# A minibinder against phosphoenolpyruvate guanylyltransferase

The target is phosphoenolpyruvate guanylyltransferase from Thermobaculum terrenum. The site is mostly helical, with a hydrophobic surface bordered by arginines and other polar side chains.

Target sequence: MSAMNIAVLVPVKKLDKAKMRMADTLDRSQRRQLMMVTLRRVLSALQKAQIGDVYLVASDPQVKNIACDLCVKFIPDQGDELNPSLELARGELCQNYDALLVVFGDLPMISDKDIKTIVRLGSSKPSCVIAPDKRNVGTNVLFLHPPYLLPFTFGGNSYERFRSNCEKLGVQFLVYQSQNTALDLDYPQDILDLAALRGHKISGLEEILDPGVLAQISQVTSMSGAKMGA

Starting binder, 89 residues: MTKRELKRVIRLVVRELLDDLLPGVLANQFDRARRRRAAAGLSSEGMSDEELWNAMTDADRAIYLRQRELSAEAMAIPDADEEADRRRQ

A model of the two together, with the target as the first chain:
């Protein structure tokens, strides 16, 4: 269980381009703060899990400062596109590692337990393990054992592309389902979904929202939790 | 729900995420301090939190304090409507 060397890649978009689907609701400063807070939570969960060496893949100086603050390694990224940036980072690292884990920085609920479970699922033999987004279309976490098992094909409908590539290669494909890994912050509704999941812990929601809205948030949370493996 | 209400919810959520994070950052810094002391051949057994805080490097303490600043900054992020109102003056 403990002998596997794992590299963890956390790709981070340039902050000017982050959360653009929220731009009608949040200004640039708010989007940057939301991104930075969420990234720190993801990195904290990864460090608590202690399953491998964590590398931020980014170009933003503020992200580099977070790496220094948390003693996380940093791979400078000058590219504008996710998949090429990850391929370059993998090329620099793969000779030293038995497996590779990709975790995005916008998963505010991800825990060390989620991370450990994903790694455990993929450790016994060559495997691709994914944690999909809440729509089961995108991919929020990717574990590759060994590191070059598959090309990086993130982007629209990446879940199906990873599944299909595993089928073609005859390699094990596993799916980790959890609300904690499924919730990524991309649209304003995702913030409401997060508030619903944390509603009893967020002071002041009752002062802002009408009782009918609060009841609907509570109802959605109860349904999602039960189906996602409560 | 209005755009104003949504912005207020987002501010509360960001604050709660930062407040949740802070205890974990402290625990990590205390664990780093314990590891550094062990590497130097020093025992941490029986040390209070105050004793560990005082034994930390300035760099470790600065990381914790910076996280406290981020929590305070989340409360200070201006609403776009509030920012526009201030510019009219």
């Amino acid at each position: 269980m403990s002998a596997m060397n794992i590299a963890v890649l956390v790709p981070v978009k340039k902050l000017d381009k982050a959360k653009m689907r929220m731009a009608d609701t949040l200004d640039r400063s708010q989007r940057r703060q939301l991104m930075m807070v969420t990234l720190r939570r993801v990195l904290s969960a990864l460090q608590k899990a202690q399953i491998g060496d964590v590398y931020l893949v980014a170009s933003d100086p503020q992200v580099k400062n977070i790496a220094c603050d948390l003693c996380v390694k940093f791979i400078p990224d000058q590219g504008d596109e996710l998949n090429p940036s990850l391929e370059l980072a993998r090329g620099e690292l793969c000779q030293n590692y038995d497996a590779l884990l990709v975790v995005f920085g916008d998963l505010p609920m991800i825990s060390d337990k989620d991370i450990k479970t994903i790694v455990r699922l993929g450790s016994s033999k060559p495997s691709c393990v994914i944690a999909p987004d809440k729509r089961n279309v995108g991919t929020n976490v990717l574990f590759l054992h060994p590191p070059y098992l598959l090309p990086f094909t993130f982007g629209g409908n990446s879940y199906e592309r990873f599944r299909s590539n595993c089928e073609k290669l005859g390699v094990q494909f596993l799916v980790y389902q959890s609300q904690n890994t499924a919730l990524d912050l991309d649209y304003p509704q995702d913030i409401l979904d997060l508030a619903a999941l944390r509603g009893h812990k967020i002071s002041g929601l009752e002062e802002i929202l009408d009782p009918g809205v609060l009841a609907q948030i509570s109802q959605v949370t109860s349904m999602s939790g039960a189906k996602m493996g409560a | 729900m209005t755009k104003r209400e949504l912005k207020r919810v987002i501010r509360l959520v960001v604050r709660e995420l930062l407040d949740d994070l802070l205890p974990g950052v402290l625990a990590n810094q205390f664990d780093r301090a314990r590891r550094r002391r062990a590497a130097a051949g020093l025992s941490s057994e029986g040390m209070s939190d105050e004793e560990l805080w005082n034994a930390m490097t300035d760099a470790d303490r600065a990381i914790y304090l910076r996280q406290r600043e981020l929590s305070a900054e989340a409360m200070a992020i201006p609403d776009a409507d509030e920012e526009a109102d201030r510019r009219r003056q």

The binder's first helix lies along the target's Leu26, Val37, Ile191, Leu194 and Leu205, while its third helix reaches the target's Gln30, Arg40 and Asp69. Every complex here is a computed model, so the effects on binding are predicted rather than measured. Each design makes one substitution in the parent, the best binder so far, and is compared with it.

## The margins of the interface

Changing aspartate 85 to glutamate is expected to reduce affinity. Asp85, in the third helix, has no steady contact with the target, yet the longer acid leaves the binder without a reliable placement. The contacts do not explain this.

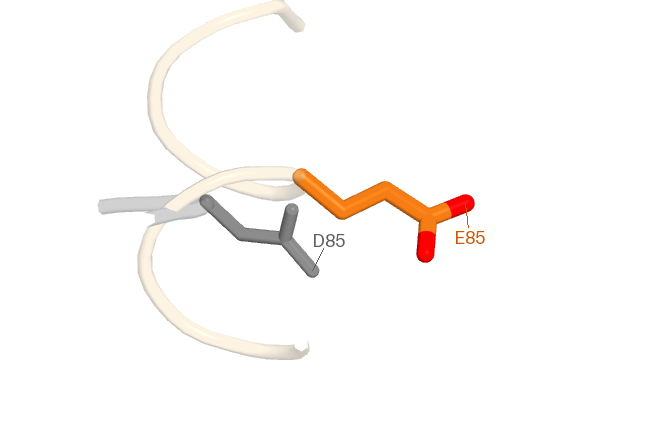
Aspartate 85 (gray) to glutamate (orange), with no target residue, blue in other close-ups, near enough to draw. Only one of the repeated predictions is pictured each time, with dashes for its possible hydrogen bonds; some don't hold up in repeat predictions, and the text doesn't count them.

Substituting arginine 11 to histidine is expected to enhance affinity, and this design becomes the parent. Arg11, in the first helix, has no regular partner, whereas histidine hydrogen-bonds to the target's Gln30. The binder's Asn28 also gains a hydrogen bond to the target's Ser44, so the benefit may be partly indirect.

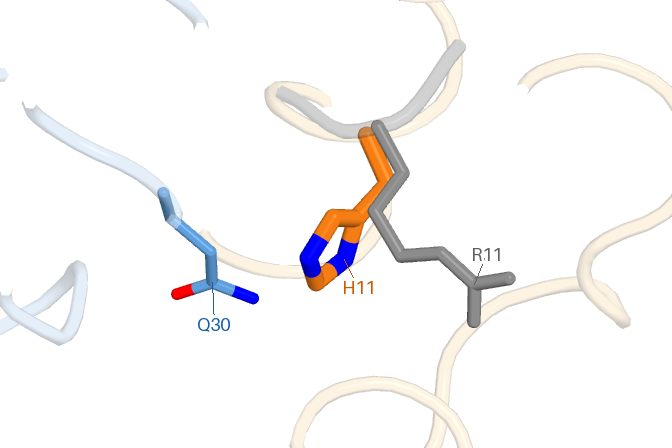
Arginine 11 to histidine, beside the target's Gln30.

## The binding face of the first helix

A large reduction in affinity is expected from leucine 17 to asparagine. Leu17 rests against the target's Arg41 and Leu194, and its backbone hydrogen-bonds to that arginine. With asparagine, no convincing complex emerges, probably because a short polar amide is a poor replacement for hydrophobic packing.

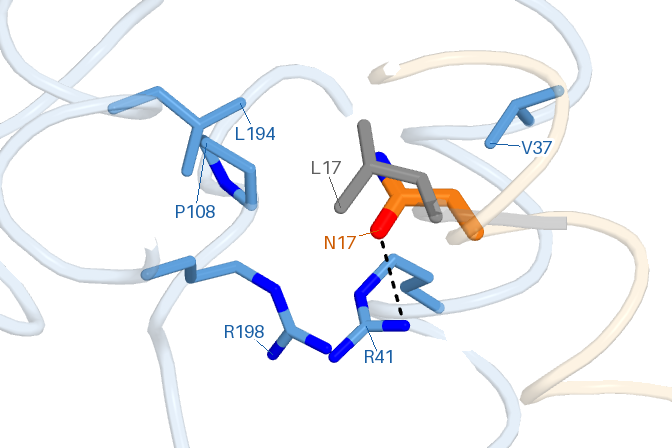
Leucine 17 to asparagine, among the target's Val37, Arg41, Pro108 and Leu194.

Taking leucine 6 to isoleucine is expected to reduce affinity. Leu6 touches the target's Thr25 and Leu192, but isoleucine keeps only the threonine, and the binder's Val9 trades the target's Leu209 for Ile208. Branching closer to the backbone seems to spoil the fit, even though the residue stays hydrophobic.

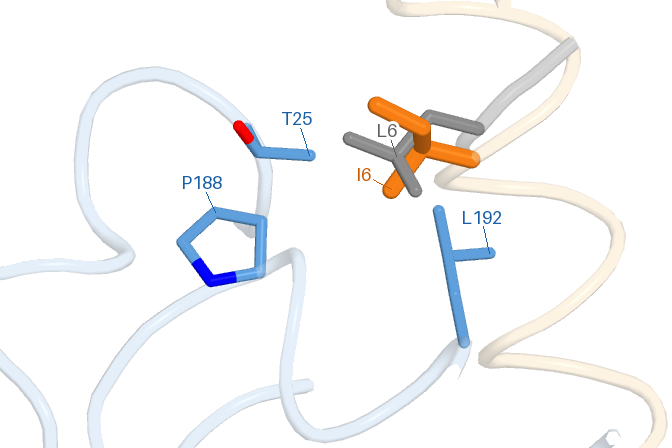
Leucine 6 to isoleucine, with the target's Thr25, Pro188 and Leu192.

With leucine 17 to histidine, affinity is expected to be greatly reduced. The parent's packing against the target's Arg41 and Leu194 gives way to an uncertain binding mode. Histidine is larger than asparagine but also polar, so together they suggest that this spot needs a hydrophobic side chain.

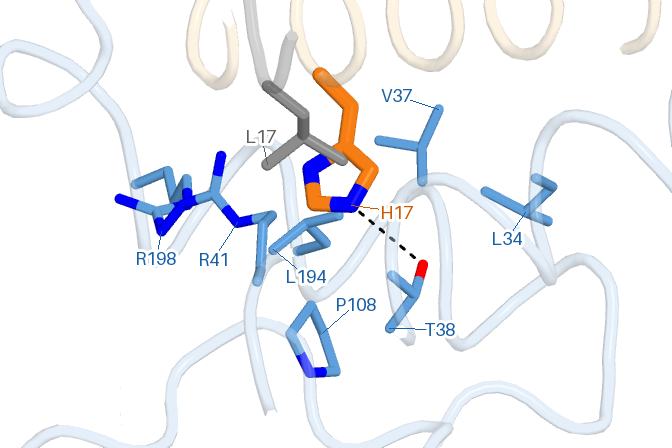
Leucine 17 to histidine, surrounded by the target's Val37, Arg41, Pro108 and Leu194.

Converting glutamate 16 to glutamine is expected to reduce affinity sharply. Glu16 forms a salt bridge with the target's Arg198 and lies against its Lys201 and Ile202, while the variant cannot be placed with confidence. Since glutamine nearly preserves the shape, the missing negative charge is the likely cause.

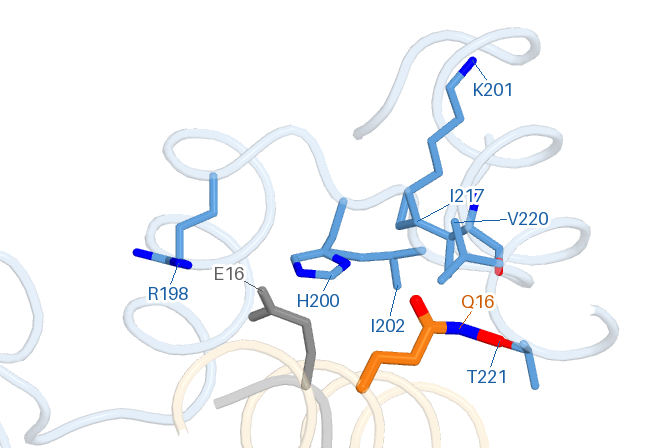
Glutamate 16 to glutamine, near the target's Arg198, Lys201 and Ile202.

## The third helix and the target's Arg40

The substitution of serine 71 to aspartate is expected to enhance affinity and is carried forward. Ser71 makes no lasting contact, but aspartate forms a salt bridge with the target's Arg40. The binder also shifts: its Leu17, Gln29 and Arg35 reach the target's Pro108, Gln47 and Gln50, respectively, while its Ile63 leaves the target's Asp69. Both the charge pair and the repositioning may contribute.

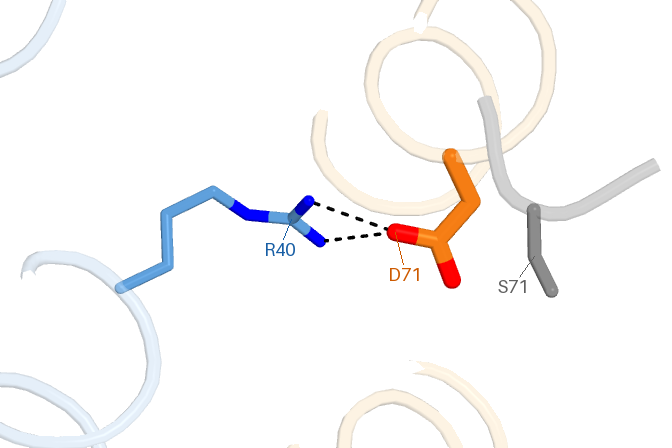
Serine 71 to aspartate, next to the target's Arg40.

For glutamine 67 to aspartate, the expectation is much reduced affinity. Gln67 hydrogen-bonds to the target's Arg40 through both backbone and side chain, and touches the target's Leu70. Aspartate yields no dependable pose. An acid could in principle pair with the arginine, but this one may lack the reach and geometry of glutamine.

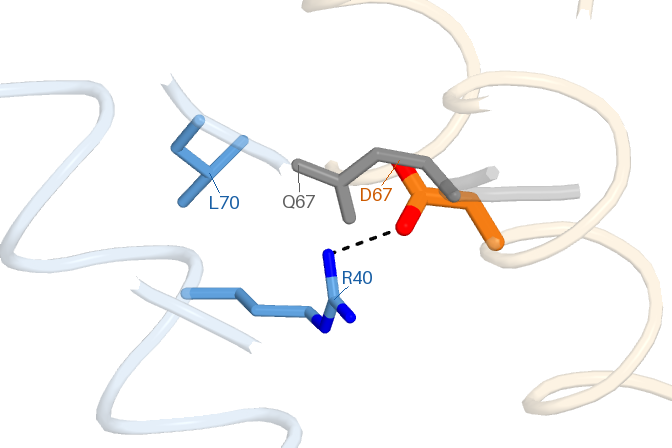
Glutamine 67 to aspartate, with the target's Arg40 and Leu70.

Changing glutamate 83 to glutamine is expected to leave affinity about the same, so the parent stays. Glu83 sits near the target's like-charged Asp27, whereas glutamine has no steady partner. Removing that apparent repulsion seems to count for little, even with a new hydrogen bond from the binder's Lys3 to the backbone of the target's Asp24.

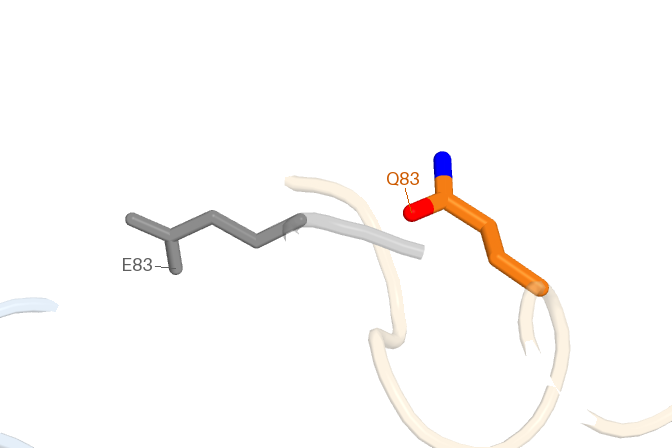
Glutamate 83 to glutamine, with the old binder overlaid on the new pose and no target residue close enough to draw.

## Both helices and the target's Arg40, Arg41 and Ser44

Lengthening aspartate 20 to glutamate is expected to reduce affinity substantially. In this parent, Asp20 of the first helix pairs with the target's Arg41, and glutamate bridges to both Arg41 and Arg198. Elsewhere, however, the binder's Glu16 and Leu17 lose packing on the target's Arg198 and Pro108, and its Asn28 loses a hydrogen bond to the target's Ser44 backbone. Accommodating the longer acid may unsettle the helix's other contacts.

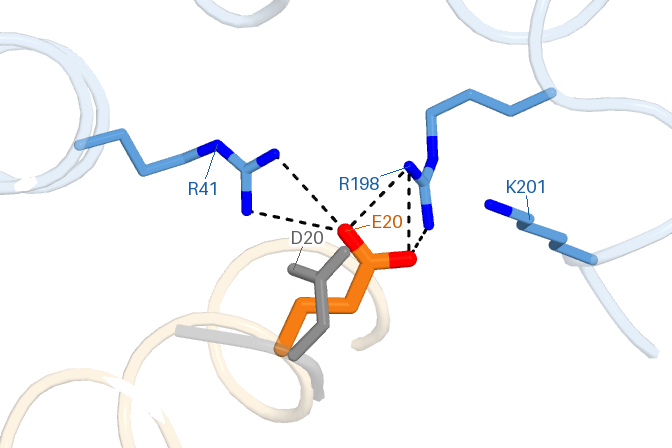
Aspartate 20 to glutamate, with the target's Arg41, Arg198 and Lys201.

Affinity is expected to fall steeply with asparagine 28 to glutamate. Asn28 hydrogen-bonds to both backbone and side chain of the target's Ser44 and lies against its Gln47 and Lys48. Glutamate merely touches the serine. The binder also loses contacts with the target's Pro108, Gln47 and Gln50, although His11 regains its bond to the target's Gln30. A short amide, able to donate as well as accept hydrogen bonds, apparently suits this spot better.

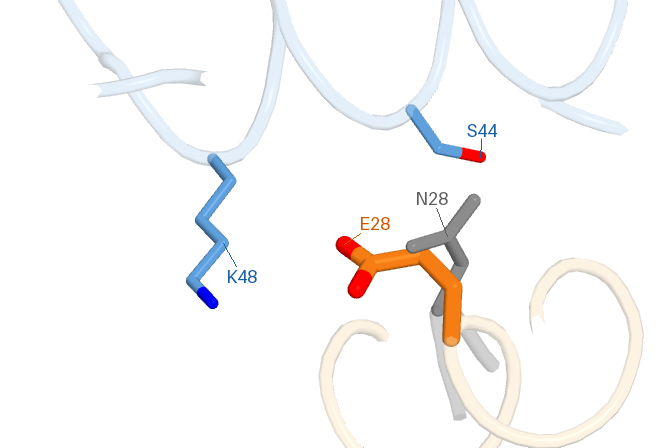
Asparagine 28 to glutamate by the target's Ser44 and Lys48, with the old binder overlaid on the new pose.

Switching glutamine 67 to arginine is expected to reduce affinity severely. Where glutamine bonds to the target's Arg40, the variant finds no well-defined arrangement. A longer, positive side chain plausibly both crowds and repels that arginine.

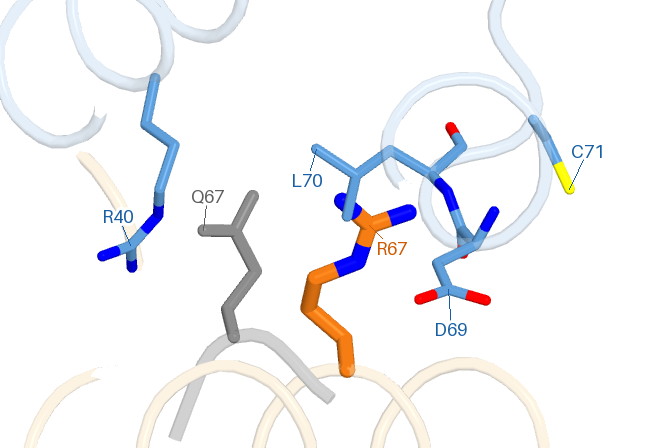
Glutamine 67 to arginine, superposed on the parent's pose near the target's Arg40, Asp69, Leu70 and Cys71.

Little change in affinity is expected from arginine 8 to lysine, and it is not kept. Either side chain, early in the first helix, leans on the target's Ile208, presumably through its aliphatic stem. Contacts gained and lost elsewhere have no evident net effect.

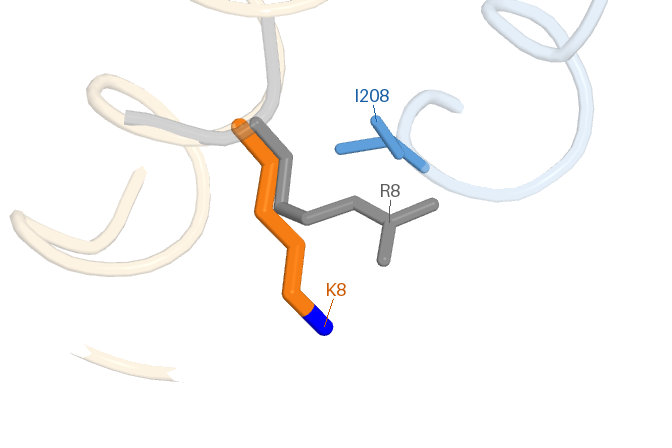
Arginine 8 to lysine, alongside the target's Ile208.

Shortening glutamine 67 to asparagine is expected to reduce affinity greatly. The amide survives, but the binder has no trustworthy pose. Taken with aspartate and arginine, this suggests that engaging the target's Arg40 and Leu70 depends on glutamine's particular combination of length and chemistry.

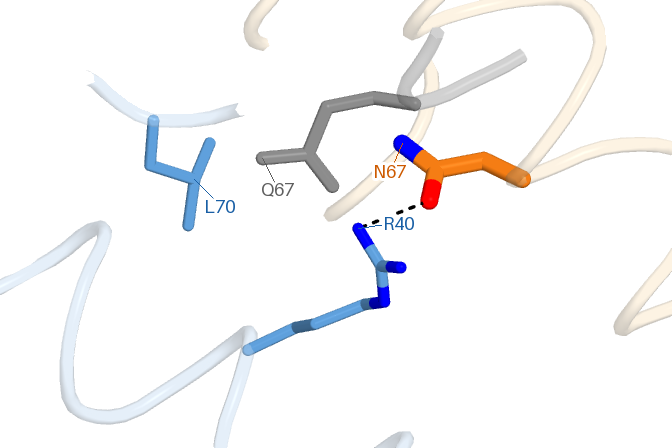
Glutamine 67 to asparagine, with the target's Arg40 and Leu70.

The design with aspartate 20 to serine is expected to roughly match the parent's affinity and is not adopted. Hydrogen bonds to the target's Arg41 and Arg198 replace the salt bridge to Arg41. Set beside the glutamate result, this implies that a short polar side chain matters more here than charge. The contact between the binder's Leu17 and the target's Pro108 goes here too, so its loss alone is unlikely to explain the earlier drops.

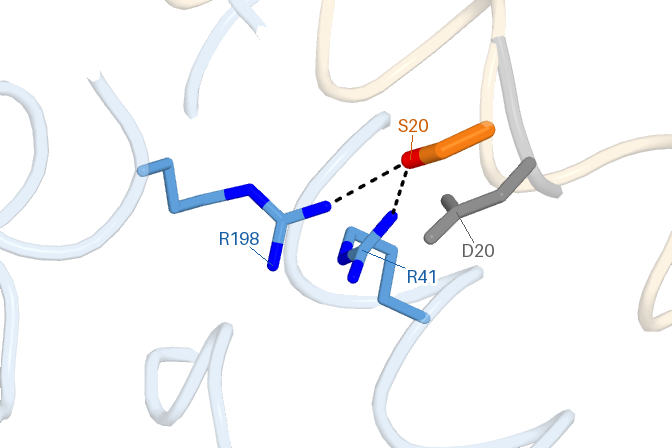
Aspartate 20 to serine, with the target's Arg41 and Arg198.

Changing leucine 21 to lysine is expected to reduce affinity by a wide margin. Leu21 nestles against the target's Arg40 and Arg41, whereas the lysine design gives no credible complex. Leucine probably uses the arginines' nonpolar stems, and lysine would bring a positive charge into an already positive patch.

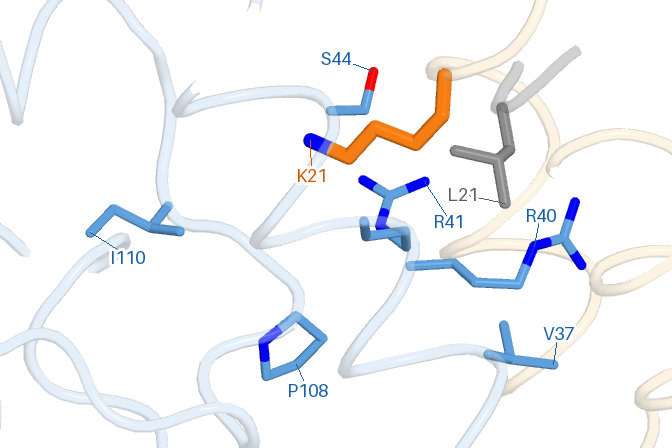
Leucine 21 to lysine, superposed on the parent's pose among the target's Val37, Arg40, Arg41 and Ser44.

## Around the target's Gln30 and Gln33

Enlarging leucine 18 to phenylalanine leaves expected affinity essentially unchanged, and the parent keeps leucine. The ring retains leucine's contact with the target's Val37 and adds its Gln33. There appears to be room for more bulk on this part of the first helix, but no net reward.

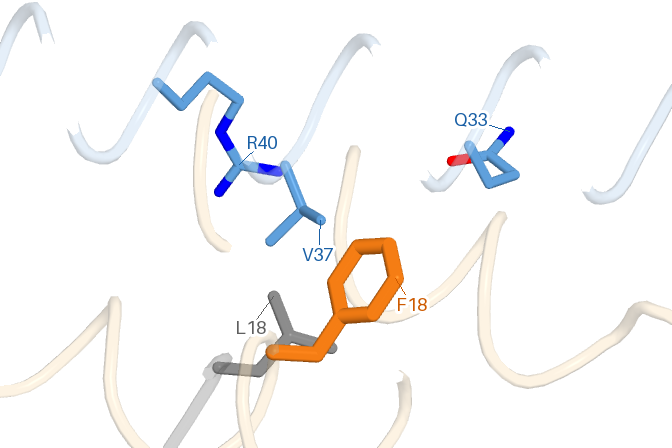
Leucine 18 to phenylalanine, with the target's Gln33, Val37 and Arg40.

Substituting proline 78 to tyrosine is expected to enhance affinity greatly, and the substitution is kept. Pro78 has no steady contact, while tyrosine lies against the target's Gln30 and hydrogen-bonds to its backbone. The binder's Lys3, Val9 and Ile77 gain contacts with the target's Asp24, Ile208 and Ser29, respectively, though its Gln29 loses the bond to the target's Gln47. The new tyrosine contacts probably help, and removing a proline may also steady the third helix.

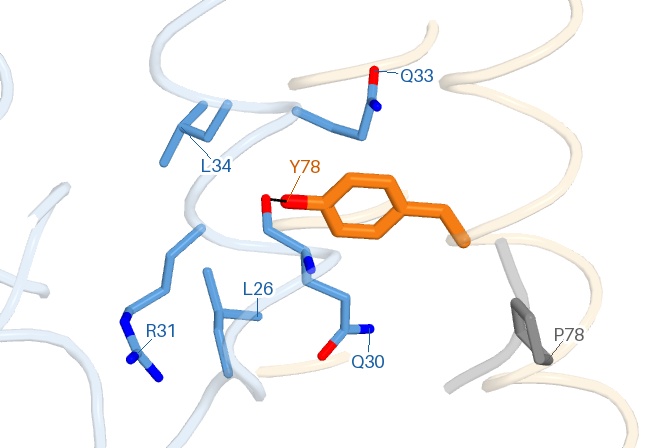
Proline 78 to tyrosine by the target's Leu26, Gln30, Gln33 and Leu34, with the old binder overlaid on the new pose.

## The interface as a whole

The best design combines His11, Asp71 and Tyr78. Its interface is confidently modelled, and its predicted affinity is far above that of the starting binder.

Final binder: MTKRELKRVIHLVVRELLDDLLPGVLANQFDRARRRRAAAGLSSEGMSDEELWNAMTDADRAIYLRQRELDAEAMAIYDADEEADRRRQ

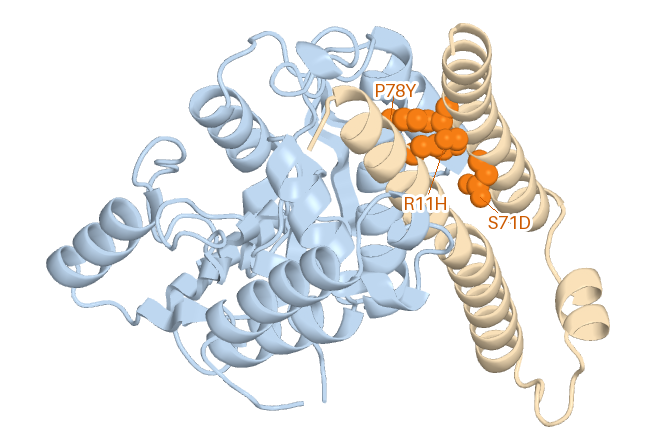
The final complex, with the target pale blue, the binder pale orange and side chains that differ from the start as orange spheres.

On the binder's first helix, the predictions favor a hydrophobic face with leucine at 6, 17 and 21. Val9, Ile10, Leu12 and Val13 share that face but are untested. Polar residues complete it: an acid at 16 for the target's Arg198, a short aspartate or serine at 20, and asparagine at 28 for the target's Ser44. Histidine is preferred to arginine at 11, although its hydrogen bond does not persist in the final model.

On the third helix, the models favor Gln67 and Asp71 around the target's Arg40, and Tyr78 against the target's Gln30. Binder positions 8, 18 and 83 tolerate the conservative substitutions tried. The predictions argue against polar residues at 17, positive charge at 21, neutralizing 16, isoleucine at 6, glutamate at 20, 28 or 85, and changing the length or charge of Gln67.